Redesigning a nanobody against a Moraxella catarrhalis DUF402 protein

Our target was the DUF402 domain-containing protein from Moraxella catarrhalis: MIVKFIARNNQYNDWLIKDKLYIVLDIYFNFYDKKIEIVVKSEDNHTPYVFDLSDFEIINSDLPQNWNFILHDNESVSLRPKEFLNEFWEEFHDGNPEYEKIFWDVYRKLEEFYIAQALFL

We started from this nanobody, numbered sequentially along its chain: QVQLVESGGGLVQAGGSLRLSCAVSGRTSAINTMGWFRQAPGKEREFVAGINWKDGDTYVADSAKGRFTISRDNAKNSVYLQMDSLKPEDTALYYCAASLFQMPFDNFRASRADYWGQGTQVTVSS

Modelled complex:
Amino acid sequence: MIVKFIARNNQYNDWLIKDKLYIVLDIYFNFYDKKIEIVVKSEDNHTPYVFDLSDFEIINSDLPQNWNFILHDNESVSLRPKEFLNEFWEEFHDGNPEYEKIFWDVYRKLEEFYIAQALFL
Amino acid sequence: QVQLVESGGGLVQAGGSLRLSCAVSGRTSAINTMGWFRQAPGKEREFVAGINWKDGDTYVADSAKGRFTISRDNAKNSVYLQMDSLKPEDTALYYCAASLFQMPFDNFRASRADYWGQGTQVTVSS
């Protein structure tokens, strides 16, 4: 999924640029709070951050085939790349070089997927 | 994995002070955000205060603004909630929470916490 940051105020100025496009890395459907939350690679040293989808415009709603559906114990739902399952985010944020490599390999594959769609549309 | 253990709760008179502590153990370098939530009987769990590990930025919910202060001690892997000018309305079970992600504090909801403590009871008598 590709989203554009709409920036209604100064809320995220240190993390996101107004009208810039971002690749969505993880989607969380919060049925309790009635929110949809996304992970994007921020402007703050490429650090992945969680944001509210309502602060964005969806530009491309397509997901690659290797995204998995996860039902959590609290009945919330996630959609994410298969590589980001299990302890991936814990290992990545711990600074494990193997998981940092996996992150960037997945990120480049996502870029290629959306670039290829733009070239054929 | 990450474990969170709260301490410092108890019974206090209105206008009094308490300091809650949250000890963090396990893969503590994976944590990017920590906060305090509370739940009063018959109410939903609500955000109280949060701190970002990376830059040390803090936020306190409007109900506690000017009375509560969140802080950290990286050497002890601990987060503190200093609660001053306590009111009977502050009576709740207080939870420490942690997230693997950084996030804006208006987006730090209970459902986004990756780890929780067991909670510590705070009771404020009139």
């Amino acid at each position: 999924m590709i989203v554009k940051f709409i920036a209604r105020n100064n809320q995220y100025n240190d993390w996101l640029i107004k009208d810039k496009l971002y690749i969505v890395l993880d989607i969380y459907f919060n049925f309790y709070d009635k929110k949809i939350e996304i992970v994007v690679k921020s402007e703050d040293n490429h650090t992945p951050y969680v944001f509210d989808l309502s602060d964005f415009e969806i530009i491309n709603s397509d997901l690659p085939q290797n995204w998995n559906f996860i039902l959590h114990d609290n009945e919330s739902v996630s959609l994410r790349p298969k590589e980001f399952l299990n302890e991936f985010w814990e290992e990545f944020h711990d600074g494990n070089p193997e998981y940092e490599k996996i992150f960037w390999d997945v990120y480049r594959k996502l870029e290629e997927f959306y670039i290829a769609q733009a070239l054929f549309l | 994995q990450v474990q969170l253990v709260e301490s410092g709760g108890g019974l206090v008179q209105a206008g009094g002070s308490l300091r809650l502590s949250c000890a963090v153990s396990g893969r503590t370098s994976a944590i990017n955000t920590m906060g305090w939530f509370r739940q009063a009987p018959g109410k939903e769990r609500e955000f109280v205060a949060g701190i970002n590990w990376k830059d040390g930025d803090t936020y306190v919910a409007d109900s506690a603004k000017g009375r509560f202060t969140i802080s950290r001690d990286n050497a002890k892997n601990s987060v503190y909630l200093q609660m001053d000018s306590l009111k009977p309305e502050d009576t709740a079970l207080y939870y420490c929470a942690a997230s693997l992600f950084q996030m804006p504090f208006d987006n730090f909801r209970a459902s986004r916490a990756d780890y929780w403590g067991q909670g510590t009871q705070v009771t404020v008598s009139s």

Every structure and binding outcome here was computed, and none was checked by experiment.

The first design carried S29G/L100I/F101M, and after these substitutions the predicted affinity was higher. In CDR1, Gly29 gave up serine's hydrogen bond to target Asp94, but the binder's Ala30 backbone took over that partner, and its Arg27 gained a salt bridge to target Glu87. In CDR3, Ile100 stayed with target Glu90 and His93 while easing off Trp89. Met101 covered much of phenylalanine's hydrophobic patch, the target's Val39, Val50 and Trp89, though not Pro48. No single substitution could take the credit, and all three went into the reference, the best design so far.

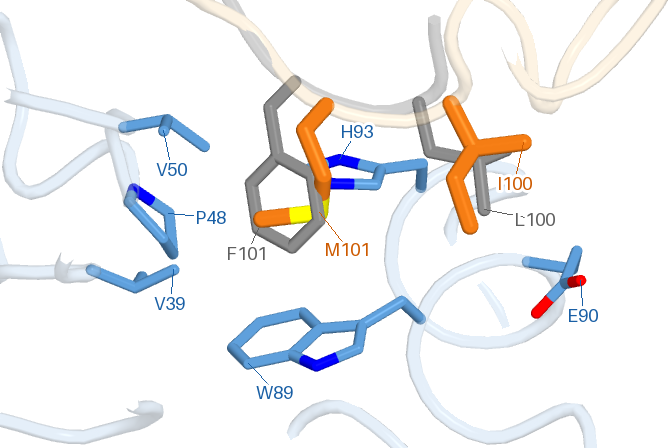
F101M and L100I near target Val39, Val50, Trp89 and Glu90, with old side chains in gray, new ones in orange and target residues in blue. The close-ups each come from a single predicted structure, whose polar contacts are dashed; the description keeps to bonds found in a majority of the models.

With A30S/I100P/Q102M, modelled binding moved downward from that reference. Ser30 lost the backbone hydrogen bond to target Asp94, and Pro100 lost the one to target His93, perhaps because proline has no amide hydrogen to donate. Met102, in CDR3, still lay against target Thr47 and Tyr49, but without glutamine's hydrogen bond to the tyrosine. New contacts from binder Asn107 apparently did not make up the difference.

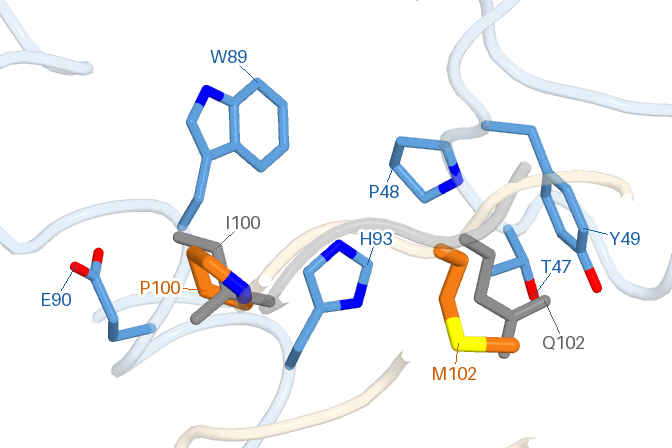
Q102M and I100P beside target Thr47, Tyr49, Glu90 and His93.

Once I100E/Y115F was made, the binder was expected to grip far more loosely than the reference. Ile100 had rested against target Glu90, which Tyr115, also in CDR3, only grazed. The variant could not be placed reliably, so we had no new contacts to read. A carboxylate at position 100 may have been repelled by that glutamate, although the two substitutions were not separated.

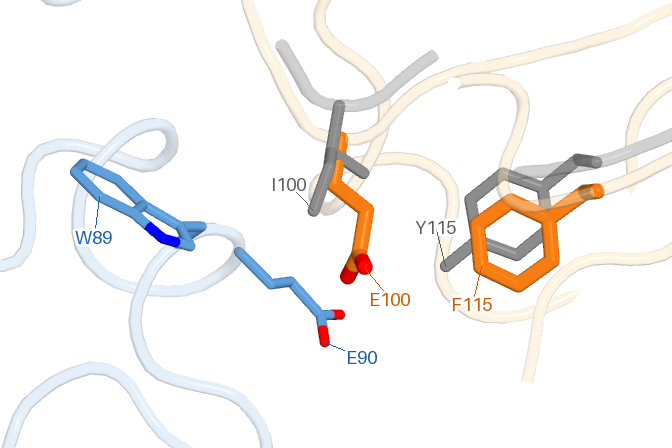
I100E and Y115F with target Trp89 and Glu90.

The A30V/R112H variant seemed, by prediction, to bind less strongly than the reference. In CDR3, Arg112 had formed a salt bridge with target Glu37 and leaned on Val50. The shorter, mostly neutral histidine offered Glu37 a hydrogen bond instead and no longer reached the valine. Meanwhile Val30 lost the backbone bond to target Asp94, and binder Arg27 lost its bridge to Glu87 and its close fit with Glu90 and Glu91. Either loop could have been responsible.

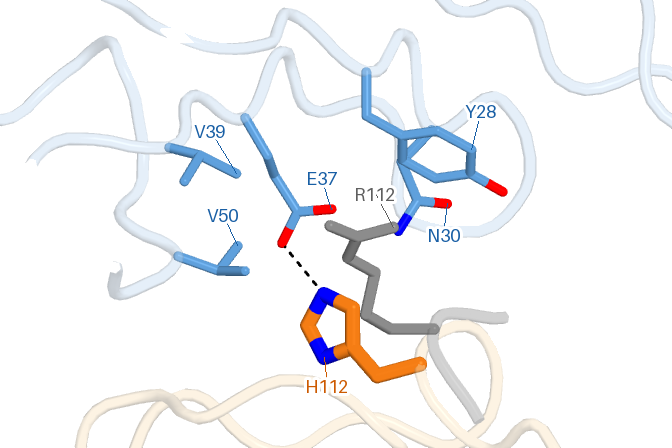
R112H among target Tyr28, Asn30, Glu37 and Val50.

After A30W alone, the computed affinity was lower. Tryptophan touched more of the target than alanine had, spanning Glu87, Glu90 and Asp94, but the backbone bond to Asp94 disappeared. Notice that binder Arg27 lost the same contacts as in the valine design. This suggested that bulk at position 30 crowded the arginine away from some of its acidic partners.

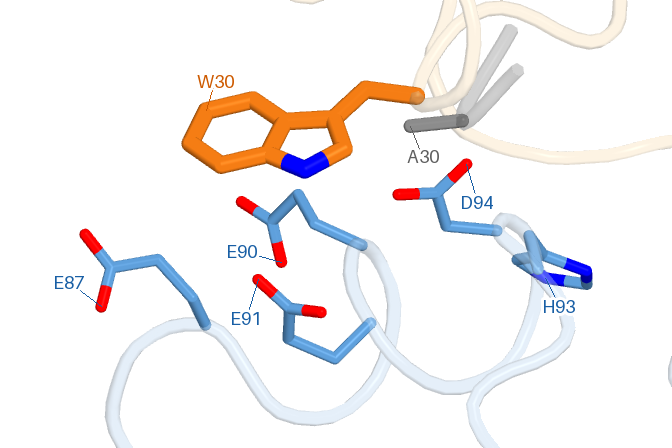
A30W beside target Glu87, Glu90, Glu91 and Asp94.

Per the model, binding moved upward after T58S. This CDR2 position made no lasting contact with the target as either threonine or serine, and the only interface change was that binder Arg109 stopped resting on target Lys35. The contacts did not explain the gain. Ser58 joined the reference.

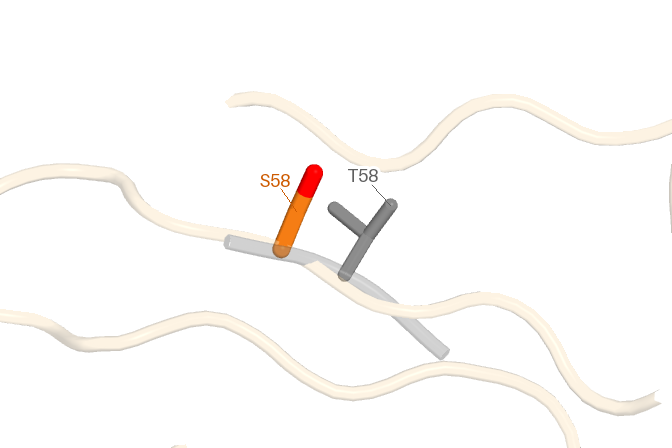
T58S, with no target residue near enough to draw.

With K54R/P104F/S111G in place, the predicted grip was far looser than the reference's, and no dependable bound arrangement emerged. Lys54, in CDR2, had hydrogen-bonded to the backbone of target His93. In CDR3, Pro104 had nestled among target Tyr12, Trp15 and Phe51, while Ser111 bonded to target Asn30 and Asp33. Phenylalanine may have been too large for proline's niche, and glycine has no hydroxyl to offer, but the blame could not be divided.

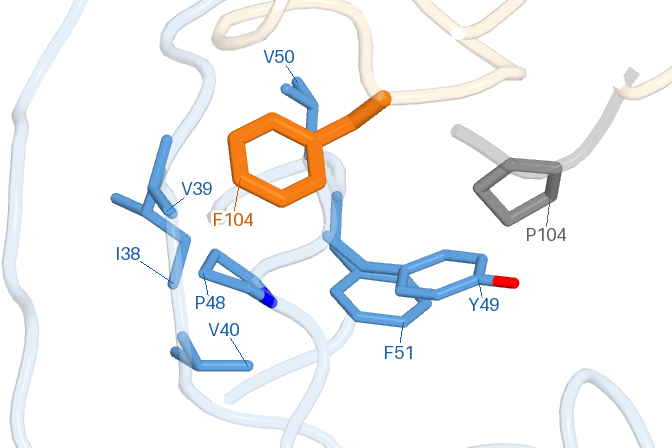
P104F, laid onto the earlier design's pose, near target Pro48, Tyr49, Val50 and Phe51.

It appeared from the modelling that R27W/D106N/R112P bound far less strongly than the reference. Arg27 had bridged to target Glu87, Glu91 and Asp94, Arg112 to target Glu37, and Asp106 in CDR3 had hydrogen-bonded to target Tyr12. The variant's position on the target was uncertain. Removing both arginines from such acidic surroundings was a plausible cause, and proline may also have bent the loop.

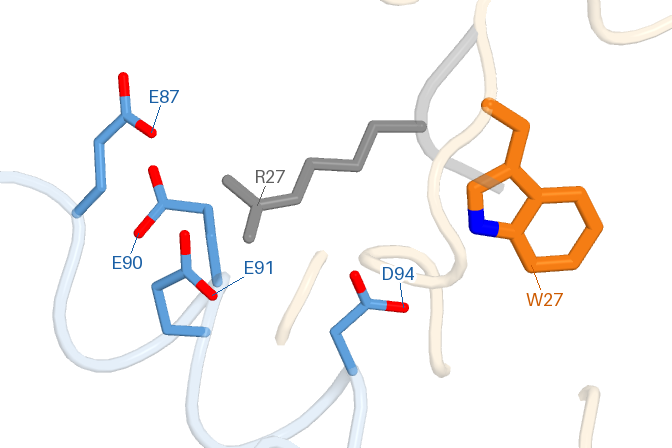
R27W, superimposed on the earlier design's pose, with target Glu87, Glu90, Glu91 and Asp94.

After M101V/D106Y/N107I, all in CDR3, the predicted affinity was much lower. Met101 had lain across target Val39, Val50 and Trp89, and both Asp106 and Asn107 had hydrogen-bonded to target Tyr12. Without a trustworthy complex, we could only suppose that valine was too short for the hydrophobic patch, or that the other substitutions disrupted the polar contacts with the tyrosine.

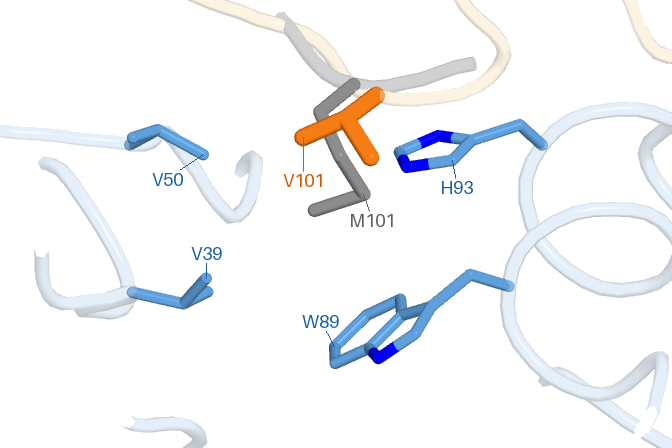
M101V with target Val39, Val50, Trp89 and His93.

Following T33I/Q102P/D106I, modelled binding rose above the reference. Ile33, in CDR1, stayed out of steady contact, as threonine had. Pro102 gave up target Thr47 and the hydrogen bond to Tyr49, but sat against Tyr49 and His93 and kept the backbone bond to Val50, presumably through its carbonyl. Ile106 traded target Tyr12 for Gln11, and binder Tyr115 gained a hydrogen bond to target Glu90. So the polar side chains at 102 and 106 were dispensable here, whichever substitution drove the gain. This design became the reference.

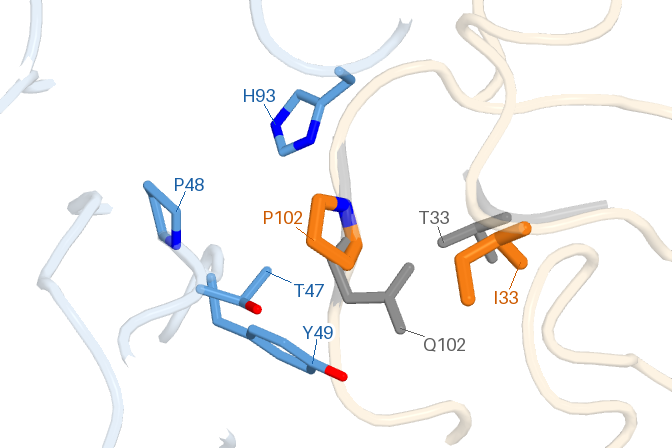
Q102P and T33I with target Thr47, Pro48, Tyr49 and His93.

Once M101L was made, the binder was predicted to hold the target more loosely. Leucine kept target Val50 and Trp89 but missed Val39, and binder Ile106 slipped off target Gln11. Methionine and leucine are both hydrophobic, so the likely issue was shape, with the longer, unbranched chain fitting this patch better.

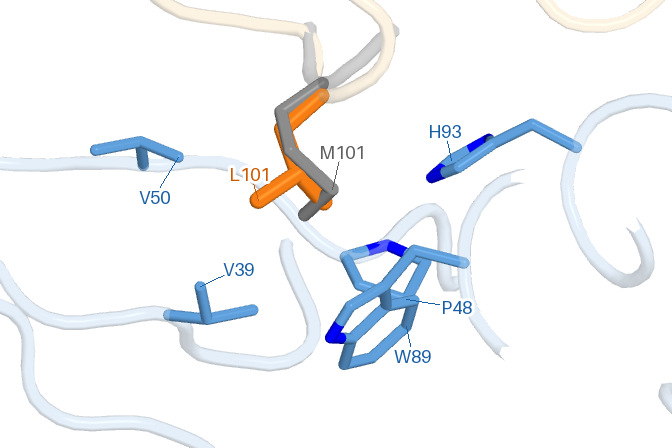
M101L among target Val39, Pro48, Val50 and Trp89.

The P102S/R112G variant seemed, in the calculation, to bind far less strongly than the reference. Ser102 let go of target His93 but preserved the contacts with Tyr49 and Val50. Gly112 lost everything arginine had done at target Tyr28, Glu37 and Val50, and nearby binder Arg109 lost its salt bridges to target Glu37 and Asp52. That pointed toward position 112, without isolating it.

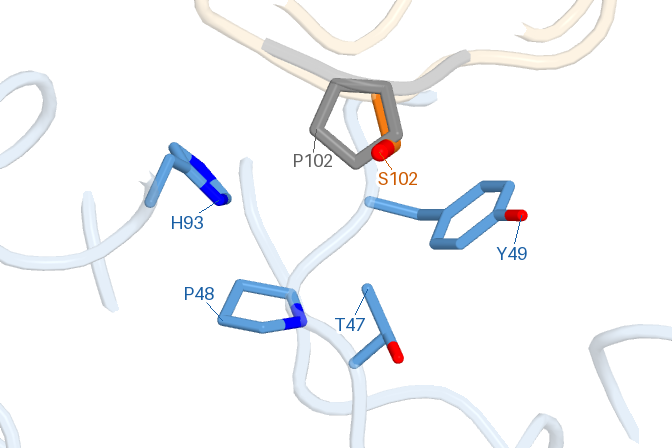
P102S beside target Thr47, Pro48, Tyr49 and His93.

After M101A/P102F/Y115R, the expected affinity was far lower, and the binder found no convincing placement. Alanine probably could not fill the space that Met101 had occupied by target Val39, Val50 and Trp89. But phenylalanine also added bulk where Pro102 had met target Tyr49 and His93, and arginine replaced a tyrosine bonded to target Glu90, so the cause stayed open.

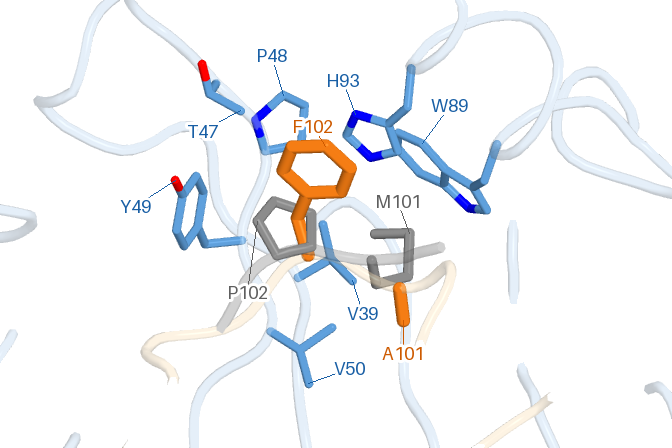
P102F and M101A with target Val39, Tyr49, Val50, Trp89 and His93.

According to the model, I100H moved binding downward from the reference. Isoleucine had been touching target Glu90 and His93, whereas histidine touched Trp89 and Glu90. The effect spread to CDR1, where Ala30 left target Glu90 and Asn32 lost its hydrogen bond to target His93. An aliphatic side chain may have seated the two loops on this helix better than a polar ring did.

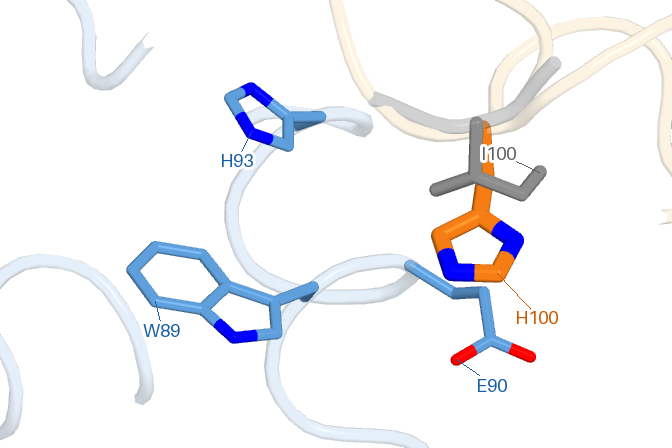
I100H against target Trp89, Glu90 and His93.

With N32S/P102L made, the binder was predicted to grip more tightly than the reference. Ser32 preserved asparagine's hydrogen bond to target His93. Leu102 left that histidine but kept target Tyr49 and the backbone bond to Val50. Elsewhere, binder Arg27 regained its bridge to target Glu87 and binder Ile100 met target Trp89, while binder Met101 and Arg112 drew away from target Val39 and Val50, respectively. Leucine may have suited the tyrosine ring, but these mixed changes gave no clear explanation. Both substitutions were carried forward.

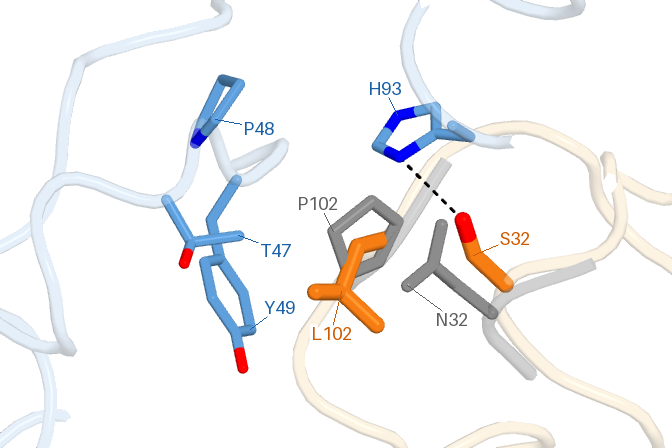
P102L and N32S near target Thr47, Pro48, Tyr49 and His93.

The G29N/A30K/R112M variant appeared, by prediction, to bind much less strongly than this new reference, and its bound structure could not be settled. Gly29 had just brushed target His93 and Asp94, and Ala30 had sat against target Glu90, so larger residues may have crowded CDR1. Methionine could mimic the aliphatic stem of Arg112 beside target Tyr28, but could not supply its salt bridge to Glu37.

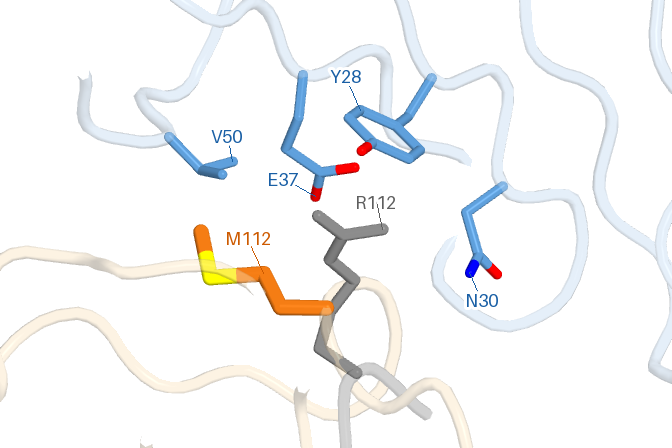
R112M with target Tyr28, Asn30, Glu37 and Val50.

After R27L/G29A/R109K, the computed affinity was far lower. Leu27 made no sustained contact where arginine had bridged target Glu87, Glu91 and Asp94, and Ala29 remained as peripheral as glycine. In CDR3, Lys109 kept the positive charge, yet lost the bridges to target Glu37 and Asp52 and only skimmed Asp33. Losing charge pairing in both loops was the likeliest explanation, and the reference stood.

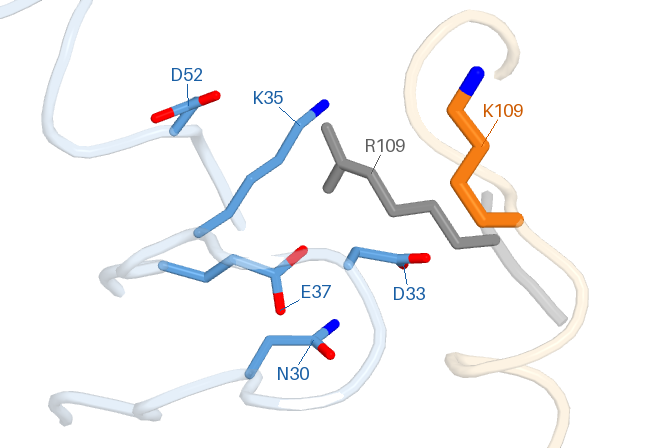
R109K near target Asp33, Lys35, Glu37 and Asp52.

The best design overall therefore carried S29G/N32S/T33I/T58S/L100I/F101M/Q102L/D106I and was predicted to bind far better than the start. This was its sequence: QVQLVESGGGLVQAGGSLRLSCAVSGRTGAISIMGWFRQAPGKEREFVAGINWKDGDSYVADSAKGRFTISRDNAKNSVYLQMDSLKPEDTALYYCAASIMLMPFINFRASRADYWGQGTQVTVSS

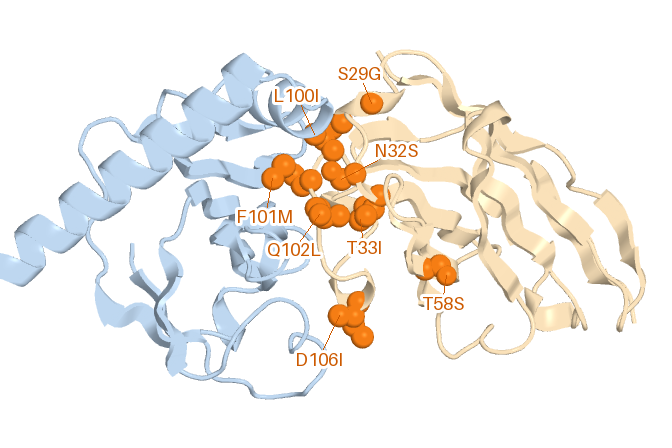
The whole final complex, with the target in pale blue, the binder in pale orange and side chains that differ from the start as orange spheres.

So what did this target want from a binder? The predictions favored arginines facing its two acidic regions: binder Arg27 toward target Glu87, Glu91 and Asp94, and binder Arg109 and Arg112 toward target Glu37, with Arg109 also reaching Asp52. Every design that replaced one of them fared worse, though always alongside other substitutions.

They also favored a hydrophobic stretch in CDR3. That meant an aliphatic residue at 100 against target Trp89 and Glu90, methionine over leucine at 101 against target Val50 and Trp89, and a residue such as leucine at 102 that met target Tyr49 while its backbone paired with Val50. The best design retained Met103 on that valine and Pro104 among the target's aromatic rings. Around them, binder Ser32, Lys54, Asn107 and Ser111 supplied hydrogen bonds, and positions 29 and 30 stayed small.

What the predictions argued against most directly was bulk at binder position 30, histidine at 100 and leucine at 101. Less certainly, because the evidence came from combined substitutions, they disfavored an acid or proline at 100, a short side chain at 101, a large ring at 104, and giving up any of those arginines, even for lysine.